The target is a CENP-V/GFA domain-containing protein from Ascomycota.

Target sequence: MRTGYCEVPHTDRGNHSVAGIVTDEFLDFSASRGNDLRQAGLTNGCKWCLCVSRWKEAFDARTGDADPKVPKVVLRATNESALKGVPIDALTKFAVDAEAPNATSSS

Starting nanobody, numbered sequentially along the chain: QVQLQESGGGLVQPGGSLRLSCAASGSISSDDLMGWYRQAPGKQREPVAISRYRLSPLYAEPVKGRFTISRDNAQNKVYLQMNSLKPEDTAVYYCWLYDIPRGTHSWGQGTQVTVSS

Structure prediction before any mutation:
């Protein structure tokens, strides 16, 4: 966070590797799953190095590719250890700095 | 606007190697993302490898350990070294760039890679 990148040292057992932009929907969802980031001071629009498993919970619970509960990903700042929990195409589907939003996608 | 031109595709036998090159023209920054996507017939375009400033590259799981992305900022090029190629790697490979200041994507025209005996 201080460097603008999610640096995940080997001591980071939570694997806080996903550089995400949280939403109120994610904050509510993740709190309902026992991860209350509002108590850490996060609000809608905050950039945060998320635990990959918590990002994956929201991803797996999505109702579509536009579901606001899934935090957008900043790939330039996301650590490669996120790939231990989710595949790269899941990250790029929600990345602000990879595949463009659905309006420009070839799929 | 950045223009991208791929080269190095072709026909190769299983187990073989190819090195793809992508030359970027125009104004690019070392902070910009560059990488490779691929699209097999009848499938969606998928990320293969993404080179990033200050962090290790990201690789798709099927290519991890076989493909290596590298970047030459002095020449504005990105490379994909593809080793131990499999028929499943057959696709059109697209060079890709994300321009951080402008927030825009640039794509090459694609280069065909065919892995067949």
């Amino acid at each position: 966070m201080r460097t603008g990148y999610c640096e995940v040292p080997h001591t980071d057992r939570g694997n806080h590797s996903v550089a995400g932009i949280v939403t109120d929907e994610f904050l509510d969802f993740s709190a309902s799953r026992g991860n209350d980031l509002r108590q850490a001071g996060l609000t809608n629009g905050c950039k945060w190095c998320l635990c990959v498993s918590r990002w994956k919970e929201a991803f797996d619970a999505r109702t579509g590719d536009a579901d606001p509960k899934v935090p957008k990903v900043v790939l330039r700042a996301t650590n490669e250890s996120a790939l231990k929990g989710v595949p790269i195409d899941a990250l790029t589907k929600f990345a602000v700095d990879a595949e463009a939003p659905n309006a420009t996608s070839s799929s | 606007q950045v223009q991208l031109q791929e080269s190095g595709g072709g026909l190769v036998q299983p187990g073989g190697s190819l090195r793809l090159s992508c030359a970027a023209s125009g104004s690019i920054s070392s902070d910009d993302l560059m990488g490779w996507y691929r699209q097999a017939p009848g499938k969606q375009r998928e990320p293969v490898a993404i080179s990033r400033y200050r962090l290790s590259p990201l690789y798709a799981e099927p290519v991890k350990g076989r493909f290596t992305i590298s970047r030459d900022n002095a020449q504005n090029k990105v490379y994909l070294q593809m080793n131990s190629l499999k028929p499943e790697d057959t696709a059109v490979y697209y060079c890709w760039l994300y321009d951080i200041p402008r927030g825009t994507h640039s794509w090459g025209q694609g280069t065909q890679v065919t892995v067949s005996s």

Everything we say here about structure and binding comes from computed predictions, not from measurements.

## Step 1: position 50

We begin in the nanobody's CDR2, with leucine in place of Ile50, which rests against the target's Ile88. The variant is predicted to bind more weakly, so the starting design remains our parent. No reliable pose emerges. Both residues are hydrophobic, which suggests that shape matters here.

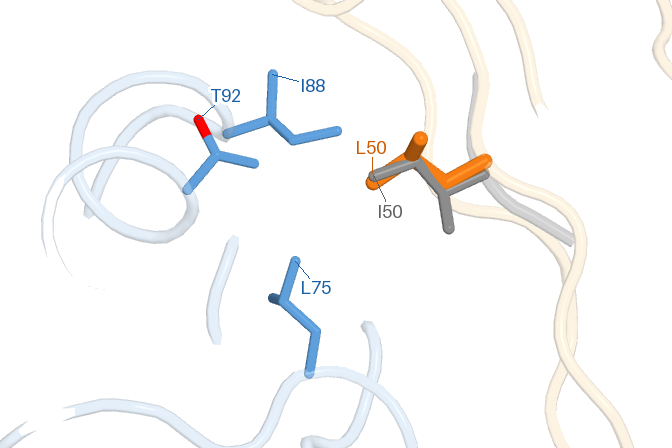
Leucine in place of Ile50 near Leu75, Ile88 and Thr92, with the old side chain gray, the new one orange and target residues blue. These views use one predicted model apiece and draw its polar contacts as dashes; the discussion ignores those that don't recur across predictions.

## Step 2: position 98

In CDR3, we try tryptophan in place of Tyr98, which hydrogen-bonds to the target's Val96 backbone and lies against Asp97. Predicted binding is weaker, and the parent stays. The pose is uncertain, but the double ring may be too bulky beside this loop.

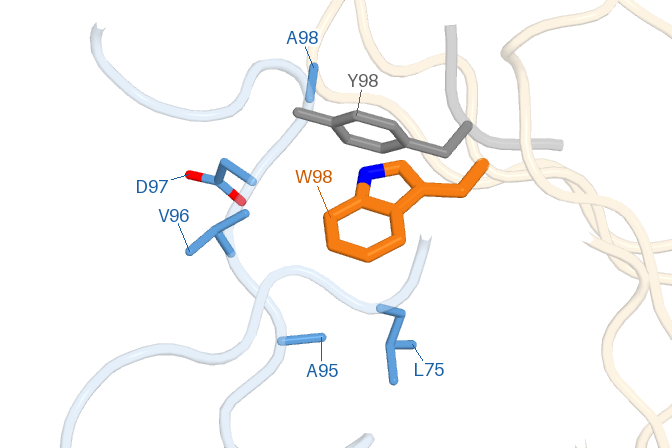
Tryptophan in place of Tyr98, beside the target's Val96 and Asp97.

## Step 3: position 55

Now take valine in place of Leu55, a CDR2 residue touching the target's Tyr5 and Ala77. The model predicts weaker binding, and we discard the substitution. There is no dependable pose, though valine, which branches right beside the backbone, may fit less well.

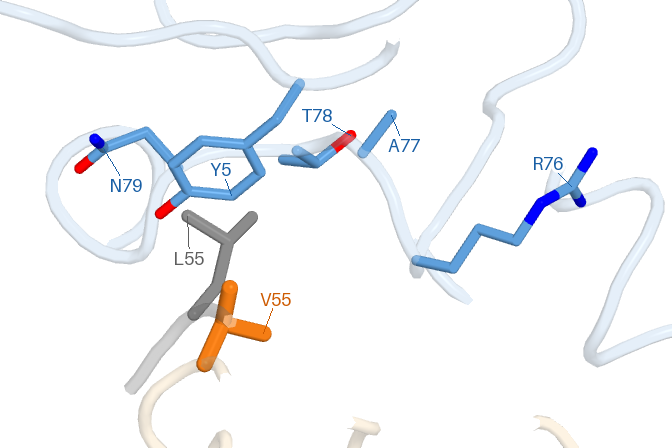
Valine in place of Leu55, near the target's Tyr5 and Ala77.

## Step 4: position 33

Moving to CDR1, we put lysine in place of Leu33, which sits against the target's Arg76 and Asp97. This variant is predicted to bind far more weakly and is dropped. It finds no convincing pose. Despite those charged neighbours, the site may need leucine's nonpolar packing.

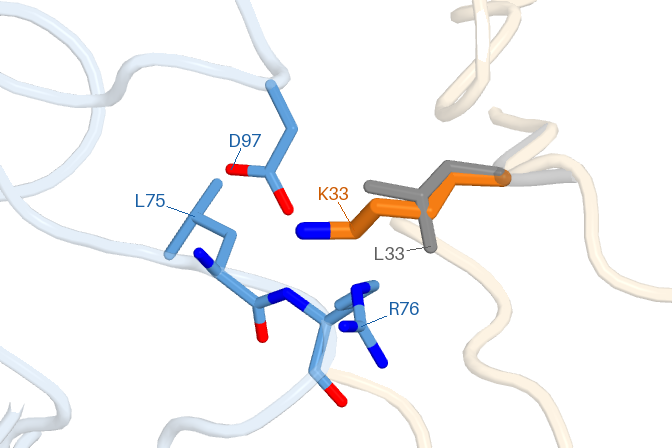
Lysine in place of Leu33, overlaid on the parent's pose near the target's Arg76 and Asp97.

## Step 5: positions 52, 53 and 100

Here we combine glycine in place of Arg52, isoleucine in place of Tyr53 and asparagine in place of Ile100. On the target, Arg52 hydrogen-bonds to the backbone of Leu75 and Thr78, Tyr53 grazes Tyr5, and Ile100 leans on Arg76. Predicted binding falls sharply, so we keep the parent. The pose is unresolved. Glycine cannot replace arginine's side-chain hydrogen bonds, but any of the three could contribute.

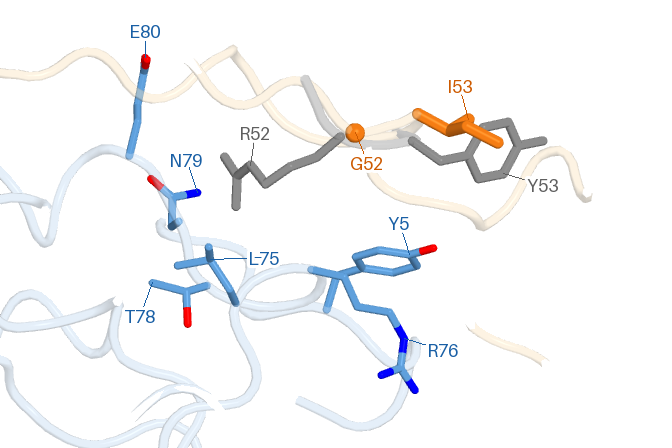
Glycine in place of Arg52 and isoleucine in place of Tyr53, near the target's Tyr5, Leu75 and Thr78.

## Step 6: position 56

Back in CDR2, consider arginine in place of Ser56, which only brushes the target's Glu80. The variant is predicted to bind more tightly and becomes the parent. Arginine lies along Glu80 and forms a salt bridge with it; either the closer contact or the charge pairing could explain the gain.

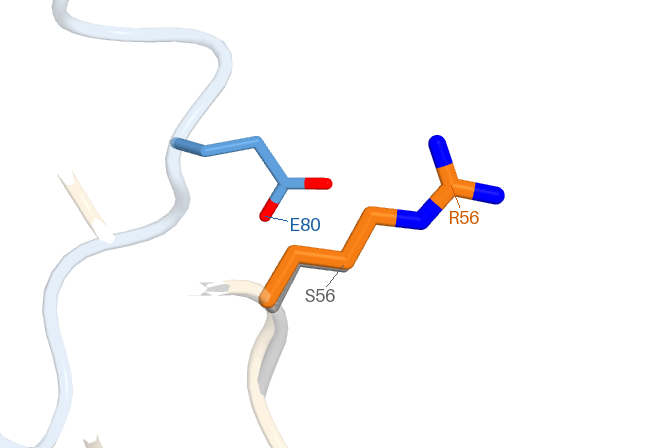
Arginine in place of Ser56, beside the target's Glu80.

## Step 7: position 98

Next comes arginine in place of Tyr98, the residue contacting the target's Val96 backbone and Asp97. Tighter binding is predicted, and we carry it forward. Arginine preserves both contacts, while the nanobody's His105 gains a hydrogen bond to the target's Glu99. A flexible, positive side chain plausibly suits this acidic loop.

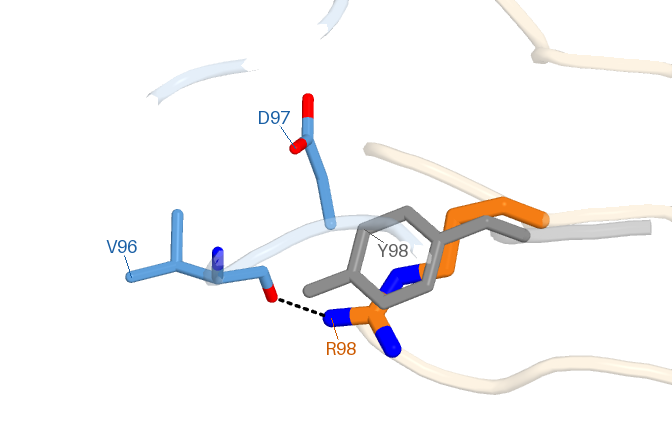
Arginine in place of Tyr98, with the target's Val96 and Asp97.

## Step 8: positions 54, 56 and 58

This step brings phenylalanine in place of Arg54, proline in place of Arg56 and serine in place of Leu58. Arg54 touches the target's Tyr5, Arg56 pairs with Glu80, and Leu58 nestles among Leu75, Glu80, Leu83 and Ile88. The combination is predicted to bind much more weakly and is set aside. Without a trustworthy pose we can only speculate: serine may leave the hydrophobic patch uncovered, or proline may distort CDR2.

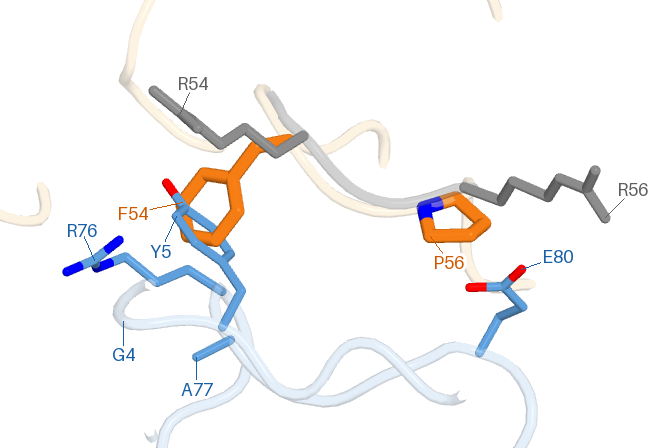
Phenylalanine in place of Arg54 and proline in place of Arg56, overlaid on the parent's pose near the target's Tyr5 and Glu80.

## Step 9: positions 52, 55 and 96

We try serine in place of Arg52, threonine in place of Leu55 and tyrosine in place of Trp96. In the parent, Arg52 bonds to the target backbone at Leu75 and Thr78, Leu55 touches Tyr5, Ala77 and Thr78, and Trp96 covers Ala98 and Glu99. The prediction is far weaker binding, and the parent stands.

Tyr96 keeps its neighbours and adds a hydrogen bond to Glu99's backbone. But Ser52 merely touches Arg76, Thr55 loses Thr78, and the nanobody's Ile50, Arg54 and Leu58 each lose a contact. A loosened CDR2 probably outweighs the new bond.

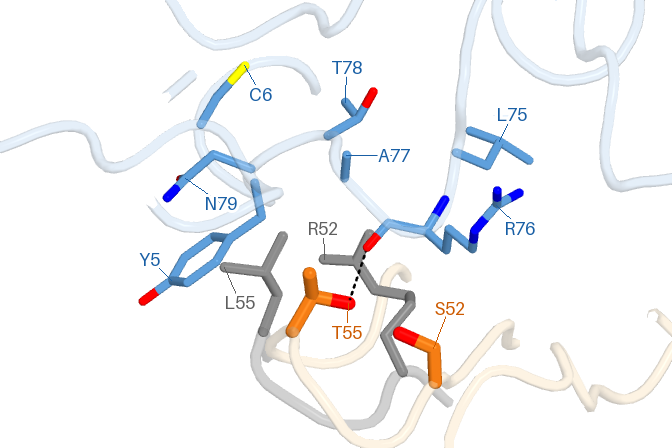
Threonine in place of Leu55 and serine in place of Arg52, near the target's Tyr5 and Leu75 through Thr78.

## Step 10: position 33

What about arginine in place of Leu33, against the target's Arg76 and Asp97? Predicted binding is much weaker, so leucine stays. No pose is credible, and any attraction to Asp97 apparently fails to repay the lost packing.

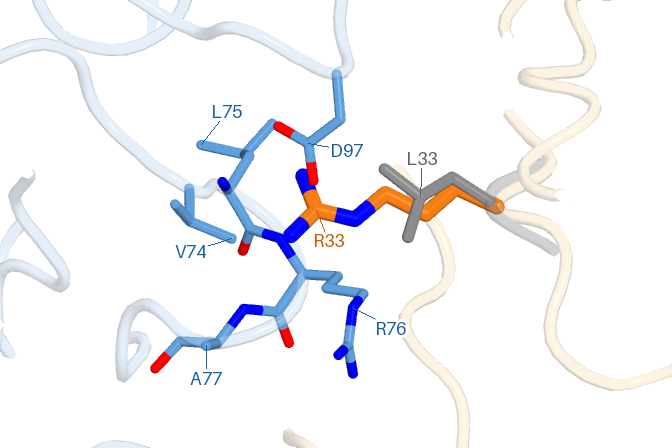
Arginine in place of Leu33, overlaid on the parent's pose near the target's Arg76 and Asp97.

## Step 11: positions 54, 55 and 56

Take phenylalanine in place of Arg54, isoleucine in place of Leu55 and histidine in place of Arg56. The original trio contacts the target's Tyr5, Ala77, Thr78 and Glu80. This design is predicted to bind more weakly, and we leave it behind. Phe54 still touches Tyr5, but Ile55 loses Thr78, and His56 meets Glu80 without a salt bridge. Either loss might matter.

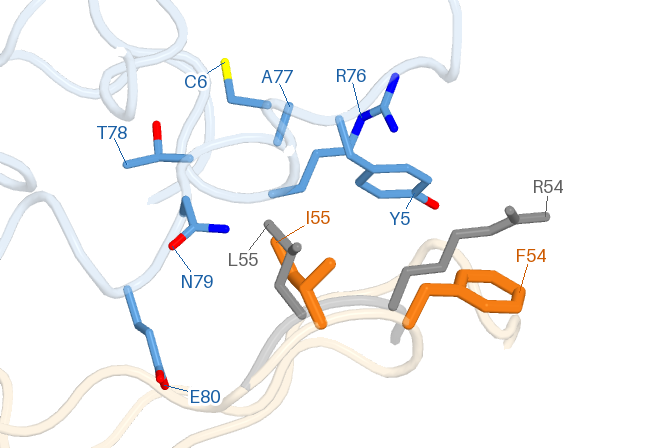
Isoleucine in place of Leu55 and phenylalanine in place of Arg54, near the target's Tyr5, Ala77 and Thr78.

## Step 12: positions 33, 59 and 96

Now we combine arginine in place of Leu33, phenylalanine in place of Tyr59 and asparagine in place of Trp96. Leu33 contacts the target's Arg76 and Asp97, Tyr59 skims Leu83 and Ile88, and Trp96 covers Ala98 and Glu99. A large loss of binding is predicted, so none is kept. The pose is unreliable, and since Arg33 alone was so costly, we learn little about the other two.

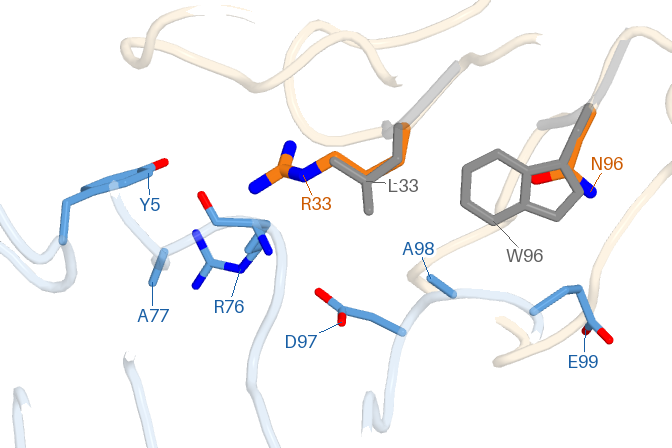
Arginine in place of Leu33 and asparagine in place of Trp96, overlaid on the parent's pose near the target's Arg76 and Asp97 through Glu99.

## Step 13: position 33

With alanine in place of Leu33, we shorten the side chain facing the target's Arg76 and Asp97. The variant is expected to bind far more weakly and is discarded. It has no settled pose. Alanine adds no charge, so lost bulk is the likely cost.

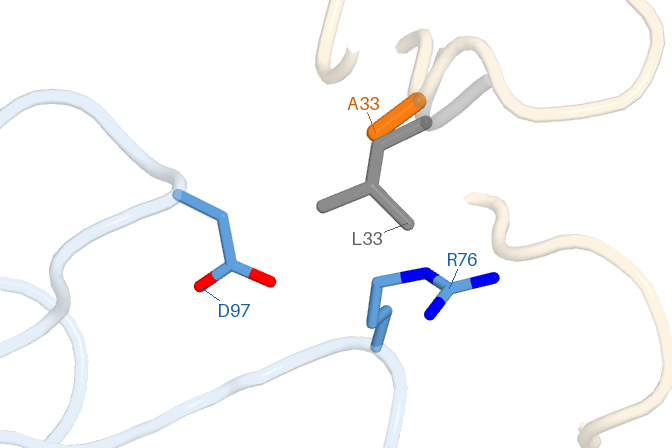
Alanine in place of Leu33, facing the target's Arg76 and Asp97.

## Step 14: positions 56, 101 and 105

Here we have serine in place of Arg56, glutamate in place of Pro101 and threonine in place of His105. Arg56 forms the salt bridge to the target's Glu80, Pro101 makes no lasting contact, and His105 hydrogen-bonds to Glu99. The result is predicted to bind more tightly, giving us a new parent.

Ser56 touches Glu80 without a salt bridge, Glu101 makes no consistent contact, and Thr105 preserves the hydrogen bond. The nanobody's Arg98 gains a salt bridge to Glu99, and its Glu46 no longer sits close to the target's like-charged Asp89. These shifts may explain the gain, but we cannot credit one substitution.

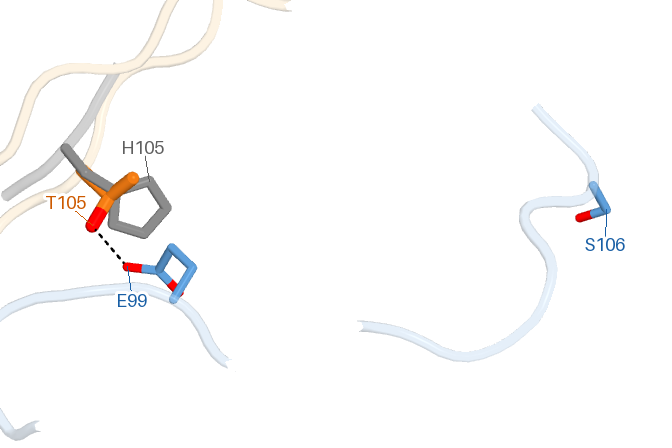
Threonine in place of His105, beside the target's Glu99.

## Step 15: position 33

Consider proline in place of Leu33, which still rests on the target's Arg76 and Asp97. Predicted binding drops steeply, and the parent is retained. Proline loses Arg76 and scarcely reaches Asp97, so its compact ring seems a poor stand-in for leucine.

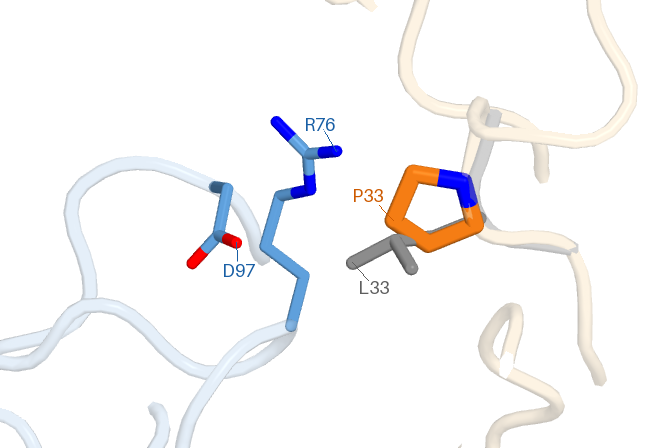
Proline in place of Leu33, near the target's Arg76 and Asp97.

## Step 16: position 105

We put asparagine in place of Thr105, which touches and hydrogen-bonds to the target's Glu99. Weaker binding is predicted, so threonine remains. Asparagine keeps both interactions, but the nanobody's Arg98 loses its salt bridge, Trp96 loses contact with Glu99, and Arg45 loses a backbone hydrogen bond to the target's Asn102. Threonine may help position this whole target loop.

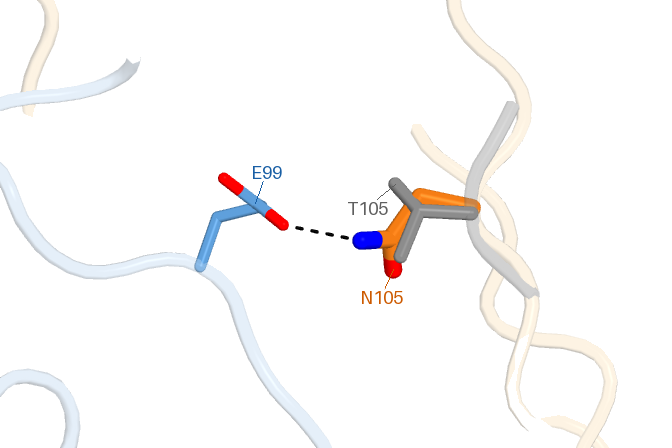
Asparagine in place of Thr105, beside the target's Glu99.

## Step 17: positions 31, 33 and 52

This step combines arginine in place of Asp31, aspartate in place of Leu33 and threonine in place of Arg52. Asp31 has no regular target contact, Leu33 meets Arg76 and Asp97, and Arg52 bonds to the backbone of Leu75 and Thr78. The variant is predicted to bind far more weakly, leaving the parent unchanged. No clear pose forms; losing Leu33, Arg52 or both is the likely cause.

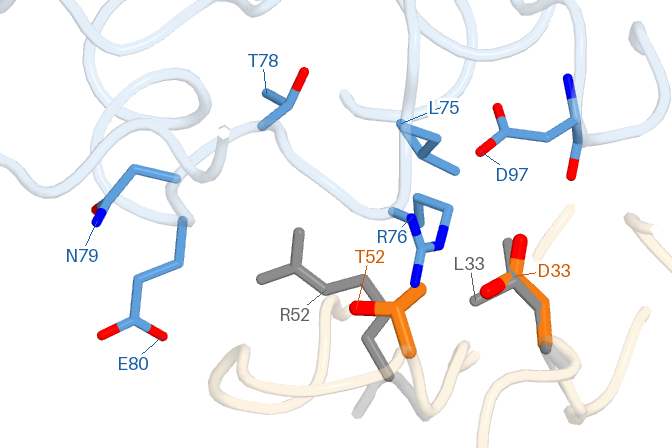
Threonine in place of Arg52 and aspartate in place of Leu33, overlaid on the parent's pose near the target's Leu75, Arg76, Thr78 and Asp97.

## What the target wants

The best design comes from step 14: QVQLQESGGGLVQPGGSLRLSCAASGSISSDDLMGWYRQAPGKQREPVAISRYRLSPLYAEPVKGRFTISRDNAQNKVYLQMNSLKPEDTAVYYCWLRDIERGTTSWGQGTQVTVSS

It carries arginine in place of Tyr98, glutamate in place of Pro101 and threonine in place of His105, with position 56 back at serine. It is predicted to bind far more tightly than the starting nanobody, with moderate confidence in the interface.

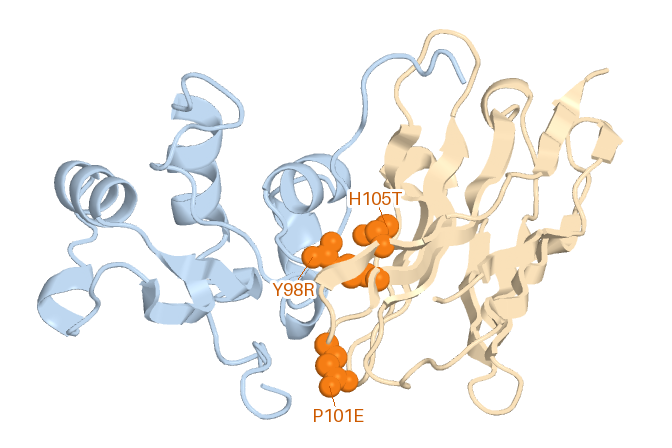
The final complex, with the target pale blue, the nanobody pale orange and side chains that differ from the start as orange spheres.

Along the target's acidic loop from Val96 to Glu99, the predictions favor arginine at nanobody position 98 and threonine at 105, with Tyr37, Trp96 and Trp107 gathered around Glu99. They favor leucine at 33, against the target's Arg76 and Asp97, and hydrophobic cover for its Leu75, Leu83 and Ile88 from the nanobody's Ile50 and Leu58. The nanobody's Leu55 suits the target's Tyr5 and Ala77. Its Arg52 appears worth keeping for hydrogen bonds to the target backbone, although it is never changed alone. A salt bridge from position 56 to the target's Glu80 looks optional.

The predictions argue against charged or small residues at nanobody position 33, leucine at 50, side chains that branch beside the backbone at 55, tryptophan at 98 and asparagine at 105.